The target is a DUF6966 domain-containing protein from Actinomyces.

Target sequence: MKYQMTRSLAGVVKDIADLLRDSGIEGESNRFDRLHVWAGSAETASERREVAITVLGLFRGMGSFNDLVIMKDGAVDQAASTRLDALRRQLFESAKQDI

Starting binder: MKFNLDFTIEDEEVFEKAVKKLKERGISEEKIRKVFGVKELPAGLLESPITEEGLRAMSKEELKILFEIMAEVLANYKNAREALEKKLREL

Predicted complex (target, then binder):
């Protein structure tokens, strides 16, 4: 499989917010909505770096965004959780690009 | 060895739900504040670590209630839920 080009940070953040909202995880979705607004307002490399540093801080241990799985009817929603995993990888790479 | 309850609560809805359910099960507000390391409830807190001091202040029955409720409200946080479920089984 060939690697994809790195996406913009704002675009990945928006996709995460949408997925979480569609999955009923509103607190995390609202947090990513705020992050999307901030990322979209970052016009300079320095401003983008500040957003990226904050985003990289999300990749923590238990109870963090990095620990999140999407559930449906009491079981893991495999399709949604697989998409979330892919978006987490894109988020990490997009944030690293802006450092 | 690192204590398995070294996690955060980053979702306000999770924290508020946990506090409500603990109160409903008869856990005193003082013990709830101590467990979450906060001065007031509700505080609009975005992150609150579980403290060892708070855990030591609870009876075995109160710990069962705490771990049961925390695993329930953290259902979407896989490793946190599993760690709490393991602690519940070890009681």

All structures and binding effects described here come from computation, not from experiment.

What happens if the starting binder takes Phe7 to Ile, Glu10 to Tyr and Asn76 to Gln? Phe7 touches target Met62, and Asn76 hydrogen-bonds to target Val69. Glu10 forms a salt bridge with target Arg31, touches Ser64 and bonds to the Phe65 backbone, but lies near the like-charged Glu28.

Prediction: This mutant is expected to be a much stronger binder and becomes the current lead. Ile7 keeps the Met62 contact, Tyr10 rests against target Gly63 and Ser64, and Gln76 retains a backbone bond to Val69 while reaching target Met71. Relief of charge repulsion may help, though no single substitution can be credited.

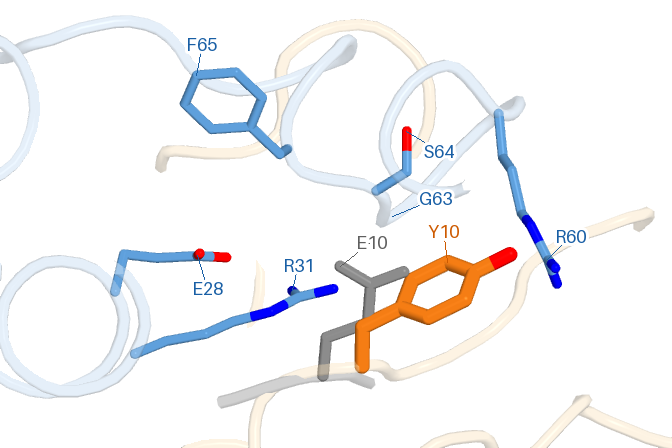
Binder Glu10 (old side chain, gray) to Tyr (new, orange), with target residues including Glu28, Arg31, Gly63 and Ser64 in blue. Each close-up shows one of several predicted models, with close polar atoms joined by dashes; the text goes by what most predictions agree on, which may be fewer bonds.

How does the binder respond to Tyr77 to Lys? The tyrosine hydrogen-bonds to target Glu28 and lies against Gly63, Ser64, Asp67 and Leu68.

Prediction: A much weaker binder is expected. It sits differently on the target, with Lys77 touching target Asn66 and pairing with Asp67. That salt bridge apparently cannot replace the ring's broad contact.

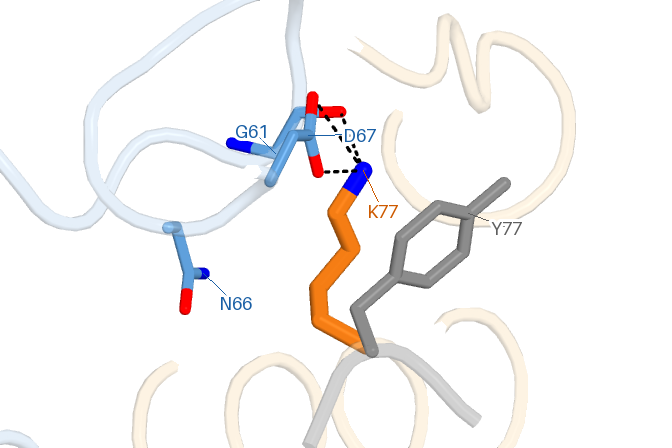
Binder Tyr77 to Lys near target Gly61, Asn66 and Asp67, with the earlier binder superimposed.

What follows from binder Asp6 to Trp, Ile7 to Asn and Asp11 to Tyr? Asp6 grazes target Met62, Ile7 leans on it, and Asp11 touches target Gly27 close to the negative Glu28.

Prediction: The combination is expected to be a far weaker binder. No reliable bound arrangement emerges, so its contacts are unknown. Polar asparagine may suit the methionine poorly, or the added rings may not fit.

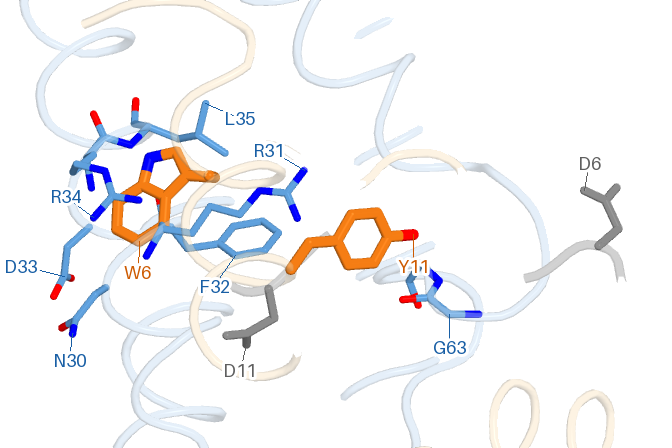
Binder Asp6 to Trp and Asp11 to Tyr, overlaid on the lead's pose near target Arg31, Arg34 and Ser64.

What about pairing Ile7 to Val with Tyr77 to Met? Binder Ile7 contacts target Met62, while binder Tyr77 links target Glu28 to the stretch from Gly63 to Leu68.

Prediction: This pair is expected to give a much weaker binder, whose position on the target is uncertain. Methionine lacks both the ring and the hydroxyl of tyrosine, a plausible cause, although the two substitutions are not separated here.

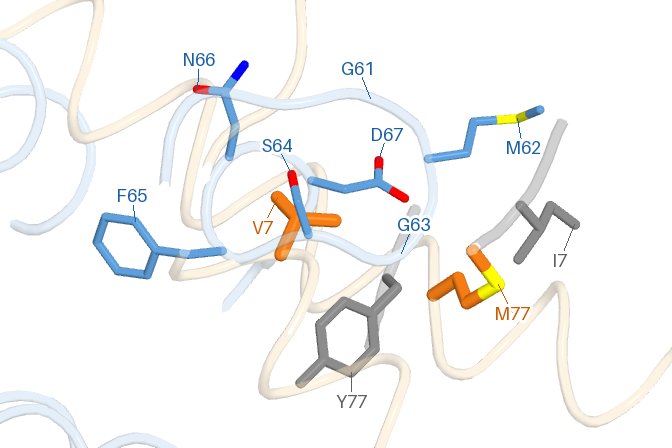
Binder Tyr77 to Met and Ile7 to Val, overlaid on the lead's pose beside target Met62, Gly63 and Asp67.

Where do binder Tyr10 to Asn, Glu47 to Asp and Ala80 to Phe take the design? Tyr10 covers target Gly63 and Ser64, and Glu47 pairs with target Arg60. Ala80 touches target Met62 and bonds through its backbone to Asp67.

Prediction: The result is expected to be a much weaker binder, with no dependable placement. A lost ring, a shortened acid and crowding at position 80 could each contribute.

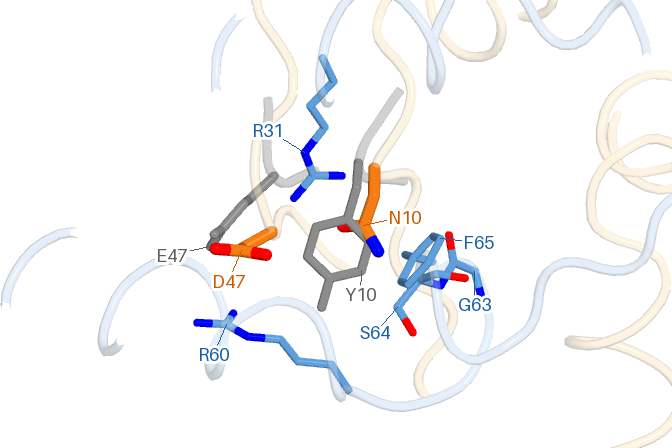
Binder Tyr10 to Asn and Glu47 to Asp, superimposed on the lead's pose near target Arg31, Arg60 and Ser64.

How do Asp11 to Ser, Tyr77 to Ala and Ala80 to Leu fare together? These binder residues touch, respectively, target Gly27, the surface around Glu28 and Gly63, and Met62 with Asp67.

Prediction: Against the current lead, this is expected to be a far weaker binder. The complex is too uncertain to interpret, but alanine probably leaves a gap where the tyrosine lay, and leucine may be too large for its site.

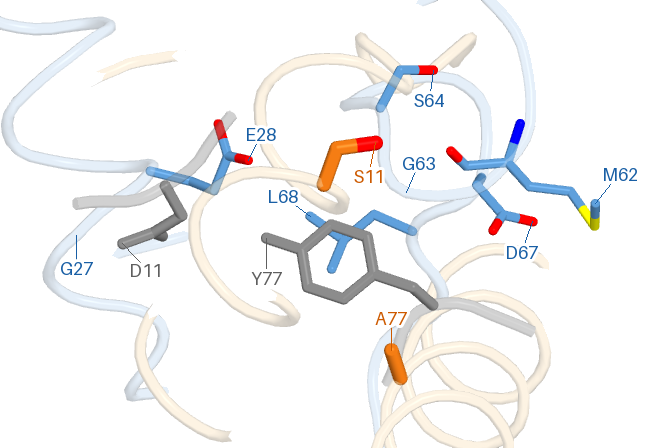
Binder Tyr77 to Ala and Asp11 to Ser, overlaid on the lead's pose by target Gly27, Glu28 and Asp67.

What if two alanines in a binder helix turn polar, through Ala80 to Ser and Ala83 to Glu? Both touch target Met62, and the Ala80 backbone also bonds to target Asp67.

Prediction: The mutant is expected to be a much weaker binder and finds no convincing position. The hydrophobic methionine likely prefers small nonpolar neighbors, since polar groups must shed water to lie against it.

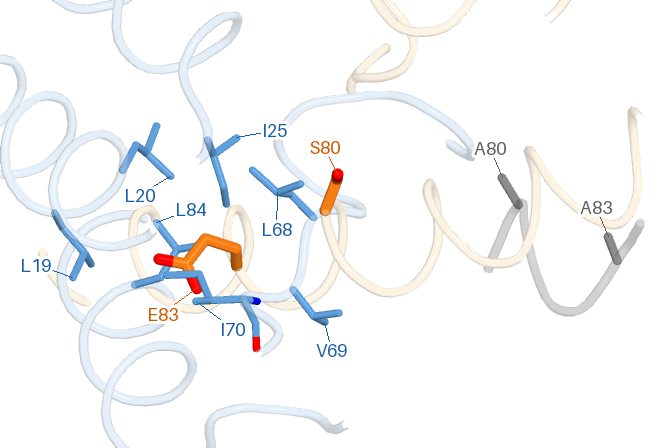
Binder Ala80 to Ser and Ala83 to Glu, superimposed on the lead's pose, with target Leu68, Val69 and Ile70 among the residues drawn.

What is the effect of trimming one carbon from each of two binder residues, Ile7 to Val and Gln76 to Asn? Ile7 meets target Met62, while Gln76 touches target Met71 and shares a backbone hydrogen bond with Val69.

Prediction: A stronger binder is expected, and both substitutions pass into the current lead. The shorter residues keep the same partners, so the contacts do not explain the gain. Valine's acceptability here suggests that Tyr77 to Met was the trouble in the earlier pair.

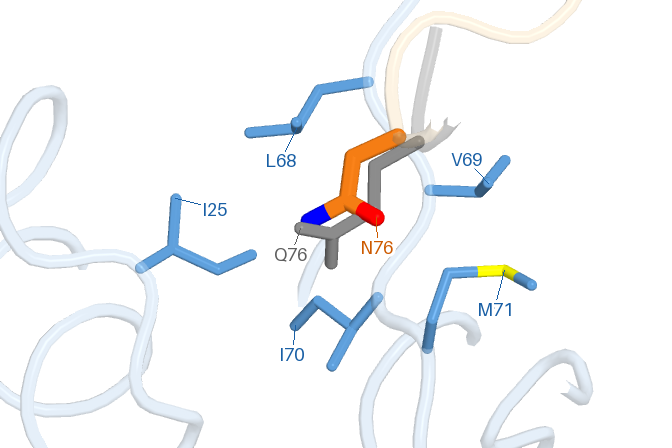
Binder Gln76 to Asn beside target Leu68, Val69 and Met71.

What does removing a hydroxyl do, in binder Tyr10 to Phe? The tyrosine now lies against target Arg31, Gly63 and Ser64.

Prediction: This single substitution is expected to make a much weaker binder, without a trustworthy bound structure. The hydroxyl may suit these polar surroundings, but it makes no evident hydrogen bond to the target in the current lead, so the cause remains unclear.

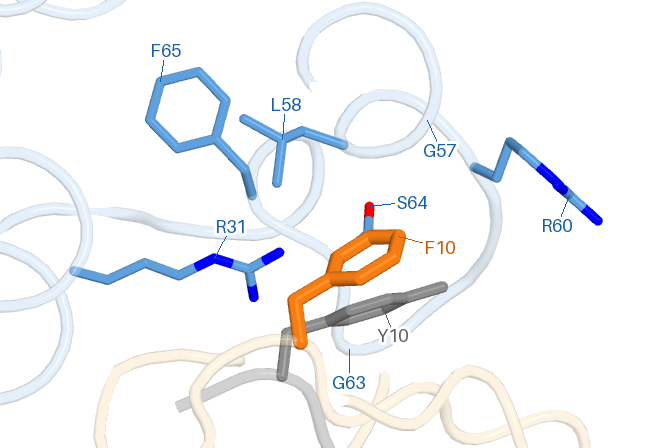
Binder Tyr10 to Phe among target Arg31, Arg60, Gly63 and Ser64.

How does a binder with Glu13 to Asp, Ala43 to Gly and Tyr77 to Arg compare? Glu13 touches target Glu26 and bonds to the Gly27 backbone, Ala43 touches target Trp38, and Tyr77 bonds to target Glu28 while covering the nearby loop.

Prediction: It is expected to be a weaker binder. Asp13 keeps the Gly27 bond, but Gly43 only brushes target Arg34 and Trp38. Arg77 forms a salt bridge with Glu28 and bonds to the target backbone at Gly63 and Ser64. These polar gains seemingly fail to repay the lost ring or the reduced packing elsewhere.

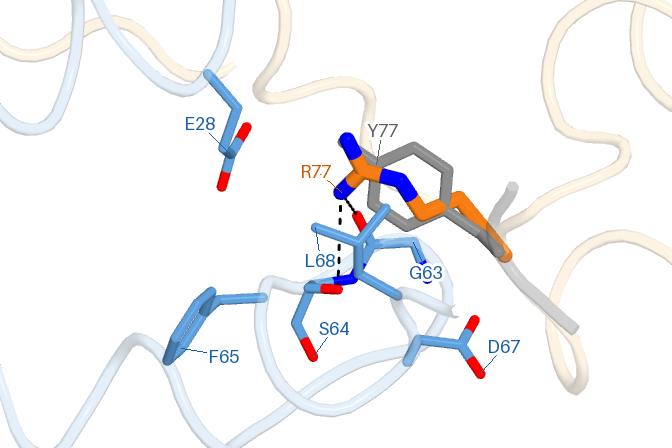
Binder Tyr77 to Arg with target Glu28, Gly63, Ser64 and Asp67.

What comes of binder Lys78 to Tyr? The lysine rests on target Val69 and shares a backbone hydrogen bond with target Asp67.

Prediction: The tyrosine version is expected to be a far weaker binder, and its placement is unresolved. A rigid ring may disturb the close backbone pairing, or the positive charge may matter near Asp67.

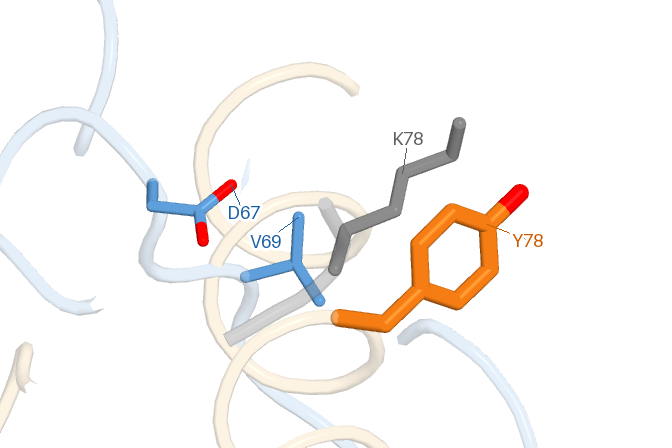
Binder Lys78 to Tyr, overlaid on the lead's pose next to target Asp67 and Val69.

What if binder Glu13 to Asp and Tyr77 to Arg come with Lys87 to Gln? Glu13 contacts target Glu26 and Gly27, Tyr77 sits between target Glu28 and the Gly63 loop, and Lys87 has no lasting target partner.

Prediction: This mutant, too, is expected to be a weaker binder. Asp13 holds Gly27, Arg77 pairs with Glu28 and bonds to the Gly63 backbone, and Gln87 gains no partner. Since Ala43 is intact this time, suspicion falls on the two recurring substitutions.

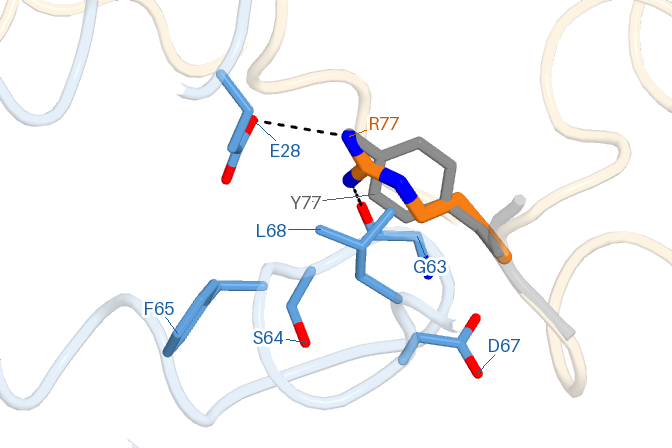
Binder Tyr77 to Arg near target Glu28, Gly63, Asp67 and Leu68.

How does added bulk play out in binder Ala43 to Trp? The alanine sits in a loop against target Trp38.

Prediction: The mutant is expected to be about as strong a binder as the current lead, which keeps its alanine. Trp43 spreads over target Val37, Trp38 and Ser41, and binder Leu45 also reaches Trp38. There seems to be room here, but extra contact brings no clear benefit.

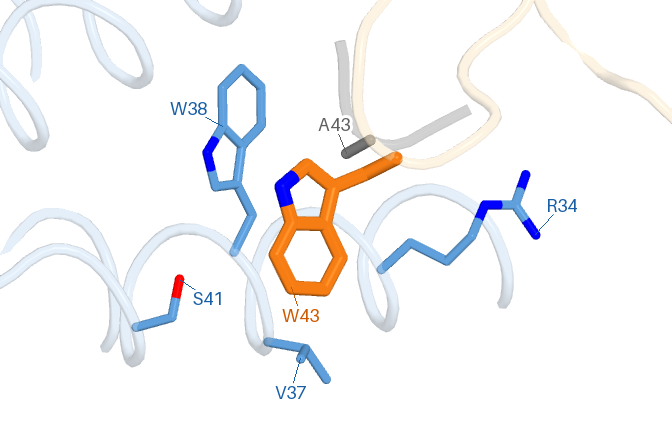
Binder Ala43 to Trp beside target Arg34, Val37, Trp38 and Ser41.

What results from binder Val7 to Ala, Tyr10 to Glu and Leu45 to Tyr? On the target, Val7 touches Met62, Tyr10 touches Arg31, Gly63 and Ser64, and Leu45 touches Arg31 and Leu35.

Prediction: Together they are expected to produce a much weaker binder. Ala7 still meets Met62, Glu10 pairs with Arg31 but loses Gly63, and Tyr45 adds target Thr54, while binder Pro42 leaves target Trp38. This fits a preference for tyrosine over glutamate at position 10, without isolating it.

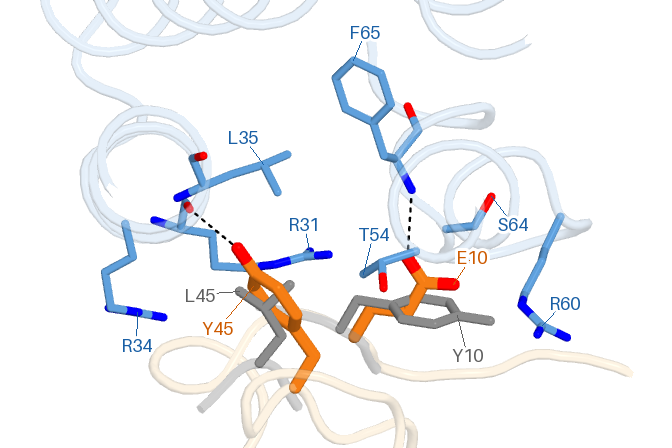
Binder Tyr10 to Glu and Leu45 to Tyr with target Arg31, Leu35, Thr54 and Ser64.

How do binder Glu12 to Trp and Tyr77 to Leu affect the complex? Glu12 forms a salt bridge with target Arg34, and Tyr77 bonds to target Glu28 while touching Asp67, Leu68 and their neighbors.

Prediction: A far weaker binder is expected, with no well-defined way of docking. Neither replacement is likely to reproduce the polar link it removes, so either could be responsible.

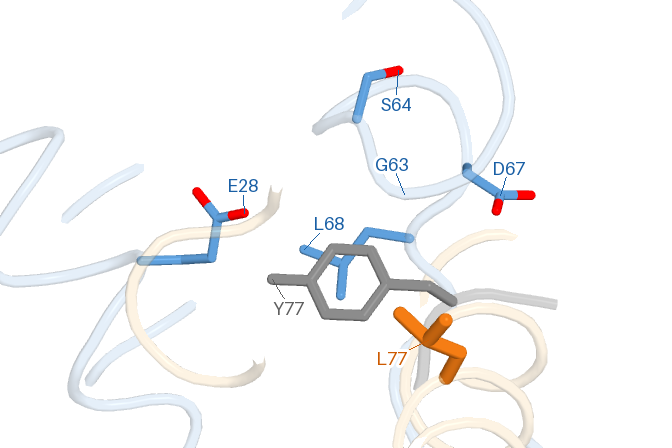
Binder Tyr77 to Leu, superimposed on the lead's pose near target Glu28, Asp67 and Leu68.

What does binder Tyr77 to Arg do on its own? The tyrosine's target partners are Glu28, Gly63, Ser64, Asp67 and Leu68.

Prediction: Alone, it is expected to yield a much weaker binder, whose contacts cannot be reliably assigned. A flexible, charged chain appears to be a poor substitute for the flat ring. The contacts do not explain why the earlier arginine mutants, both carrying Asp13, suffer less.

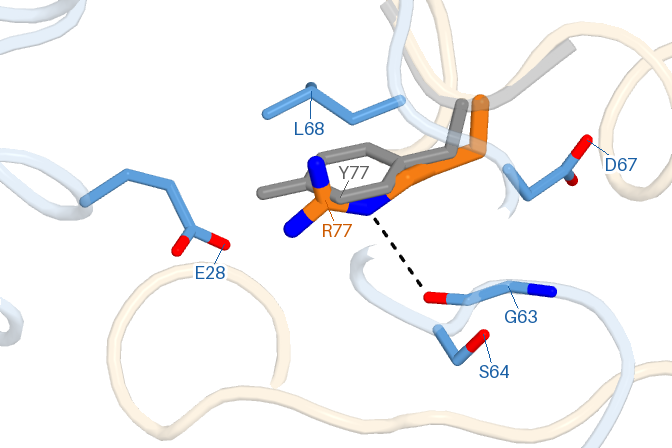
Binder Tyr77 to Arg amid target Glu28, Gly63, Ser64, Asp67 and Leu68.

What about two branched side chains, binder Tyr77 to Val and Ala83 to Ile? Tyr77 spans target Glu28 and the Gly63 loop, and Ala83 lies against target Met62.

Prediction: This is expected to be a much weaker binder, lacking a settled position. Valine is probably too short to fill the tyrosine's place, and isoleucine may crowd Met62.

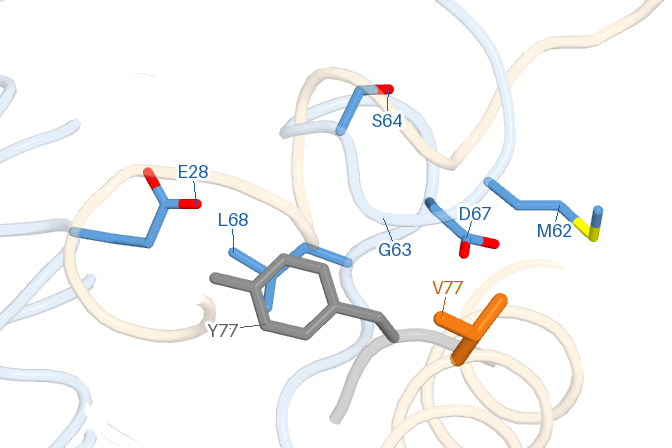
Binder Tyr77 to Val, overlaid on the lead's pose beside target Glu28, Met62 and Asp67.

What happens with binder Leu66 to Phe? The leucine belongs to a helix and makes no persistent contact with the target.

Prediction: The mutant is expected to be a stronger binder and becomes the current lead. Phe66 has no consistent target partner either, so contacts do not explain the gain. The ring might steady the binder's own fold.

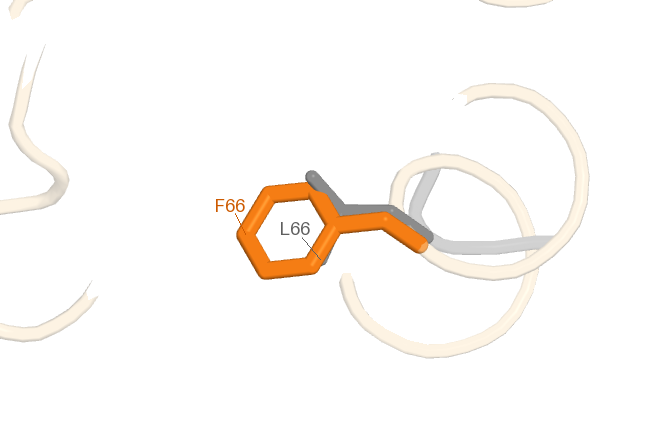
Binder Leu66 to Phe, with no target residue near enough to draw.

That mutant is the best of the series and is expected to be a much stronger binder than the start. It carries Phe7 to Val, Glu10 to Tyr and Leu66 to Phe, with position 76 back at asparagine.

Final binder: MKFNLDVTIYDEEVFEKAVKKLKERGISEEKIRKVFGVKELPAGLLESPITEEGLRAMSKEELKIFFEIMAEVLANYKNAREALEKKLREL

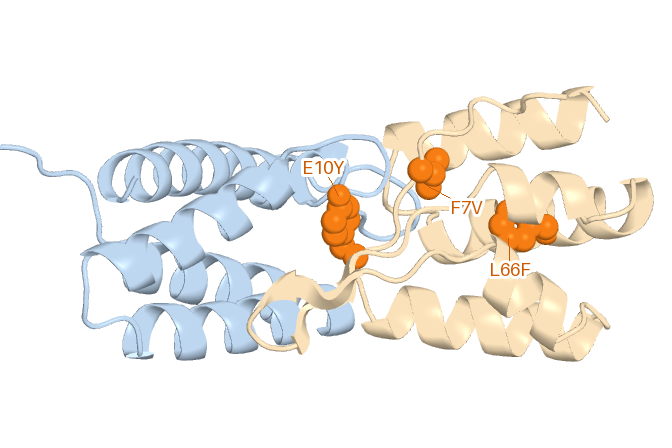
The final complex, with the target pale blue, the binder pale orange and side chains that differ from the start as orange spheres.

The predictions favor a binder that surrounds the target's Met62 to Ser64 loop, with tyrosines at binder positions 10 and 77. Tyr77 combines a broad ring with a hydrogen bond to target Glu28, and every mutant replacing it falls behind, even those gaining a salt bridge. At position 10, even phenylalanine is disfavored.

Around target Met62, they favor compact nonpolar residues at binder Val7, Ala80 and Ala83, alongside a backbone bond from binder Thr8. Binder Asn76 and Lys78 to Ala80 hold target Val69 and Asp67, largely through backbone hydrogen bonds. Tyrosine at 78 is best avoided, as are bulky or polar residues at 80 and 83, although those appear only in combinations.

Farther out, the favored design keeps salt bridges from binder Glu12 and Glu47 to target Arg34 and Arg60, though neither is tested alone. Binder Leu45 rests on target Arg31 and Leu35, and binder position 43 accepts alanine or tryptophan against target Trp38. Away from the interface, the predictions prefer phenylalanine to leucine at binder position 66.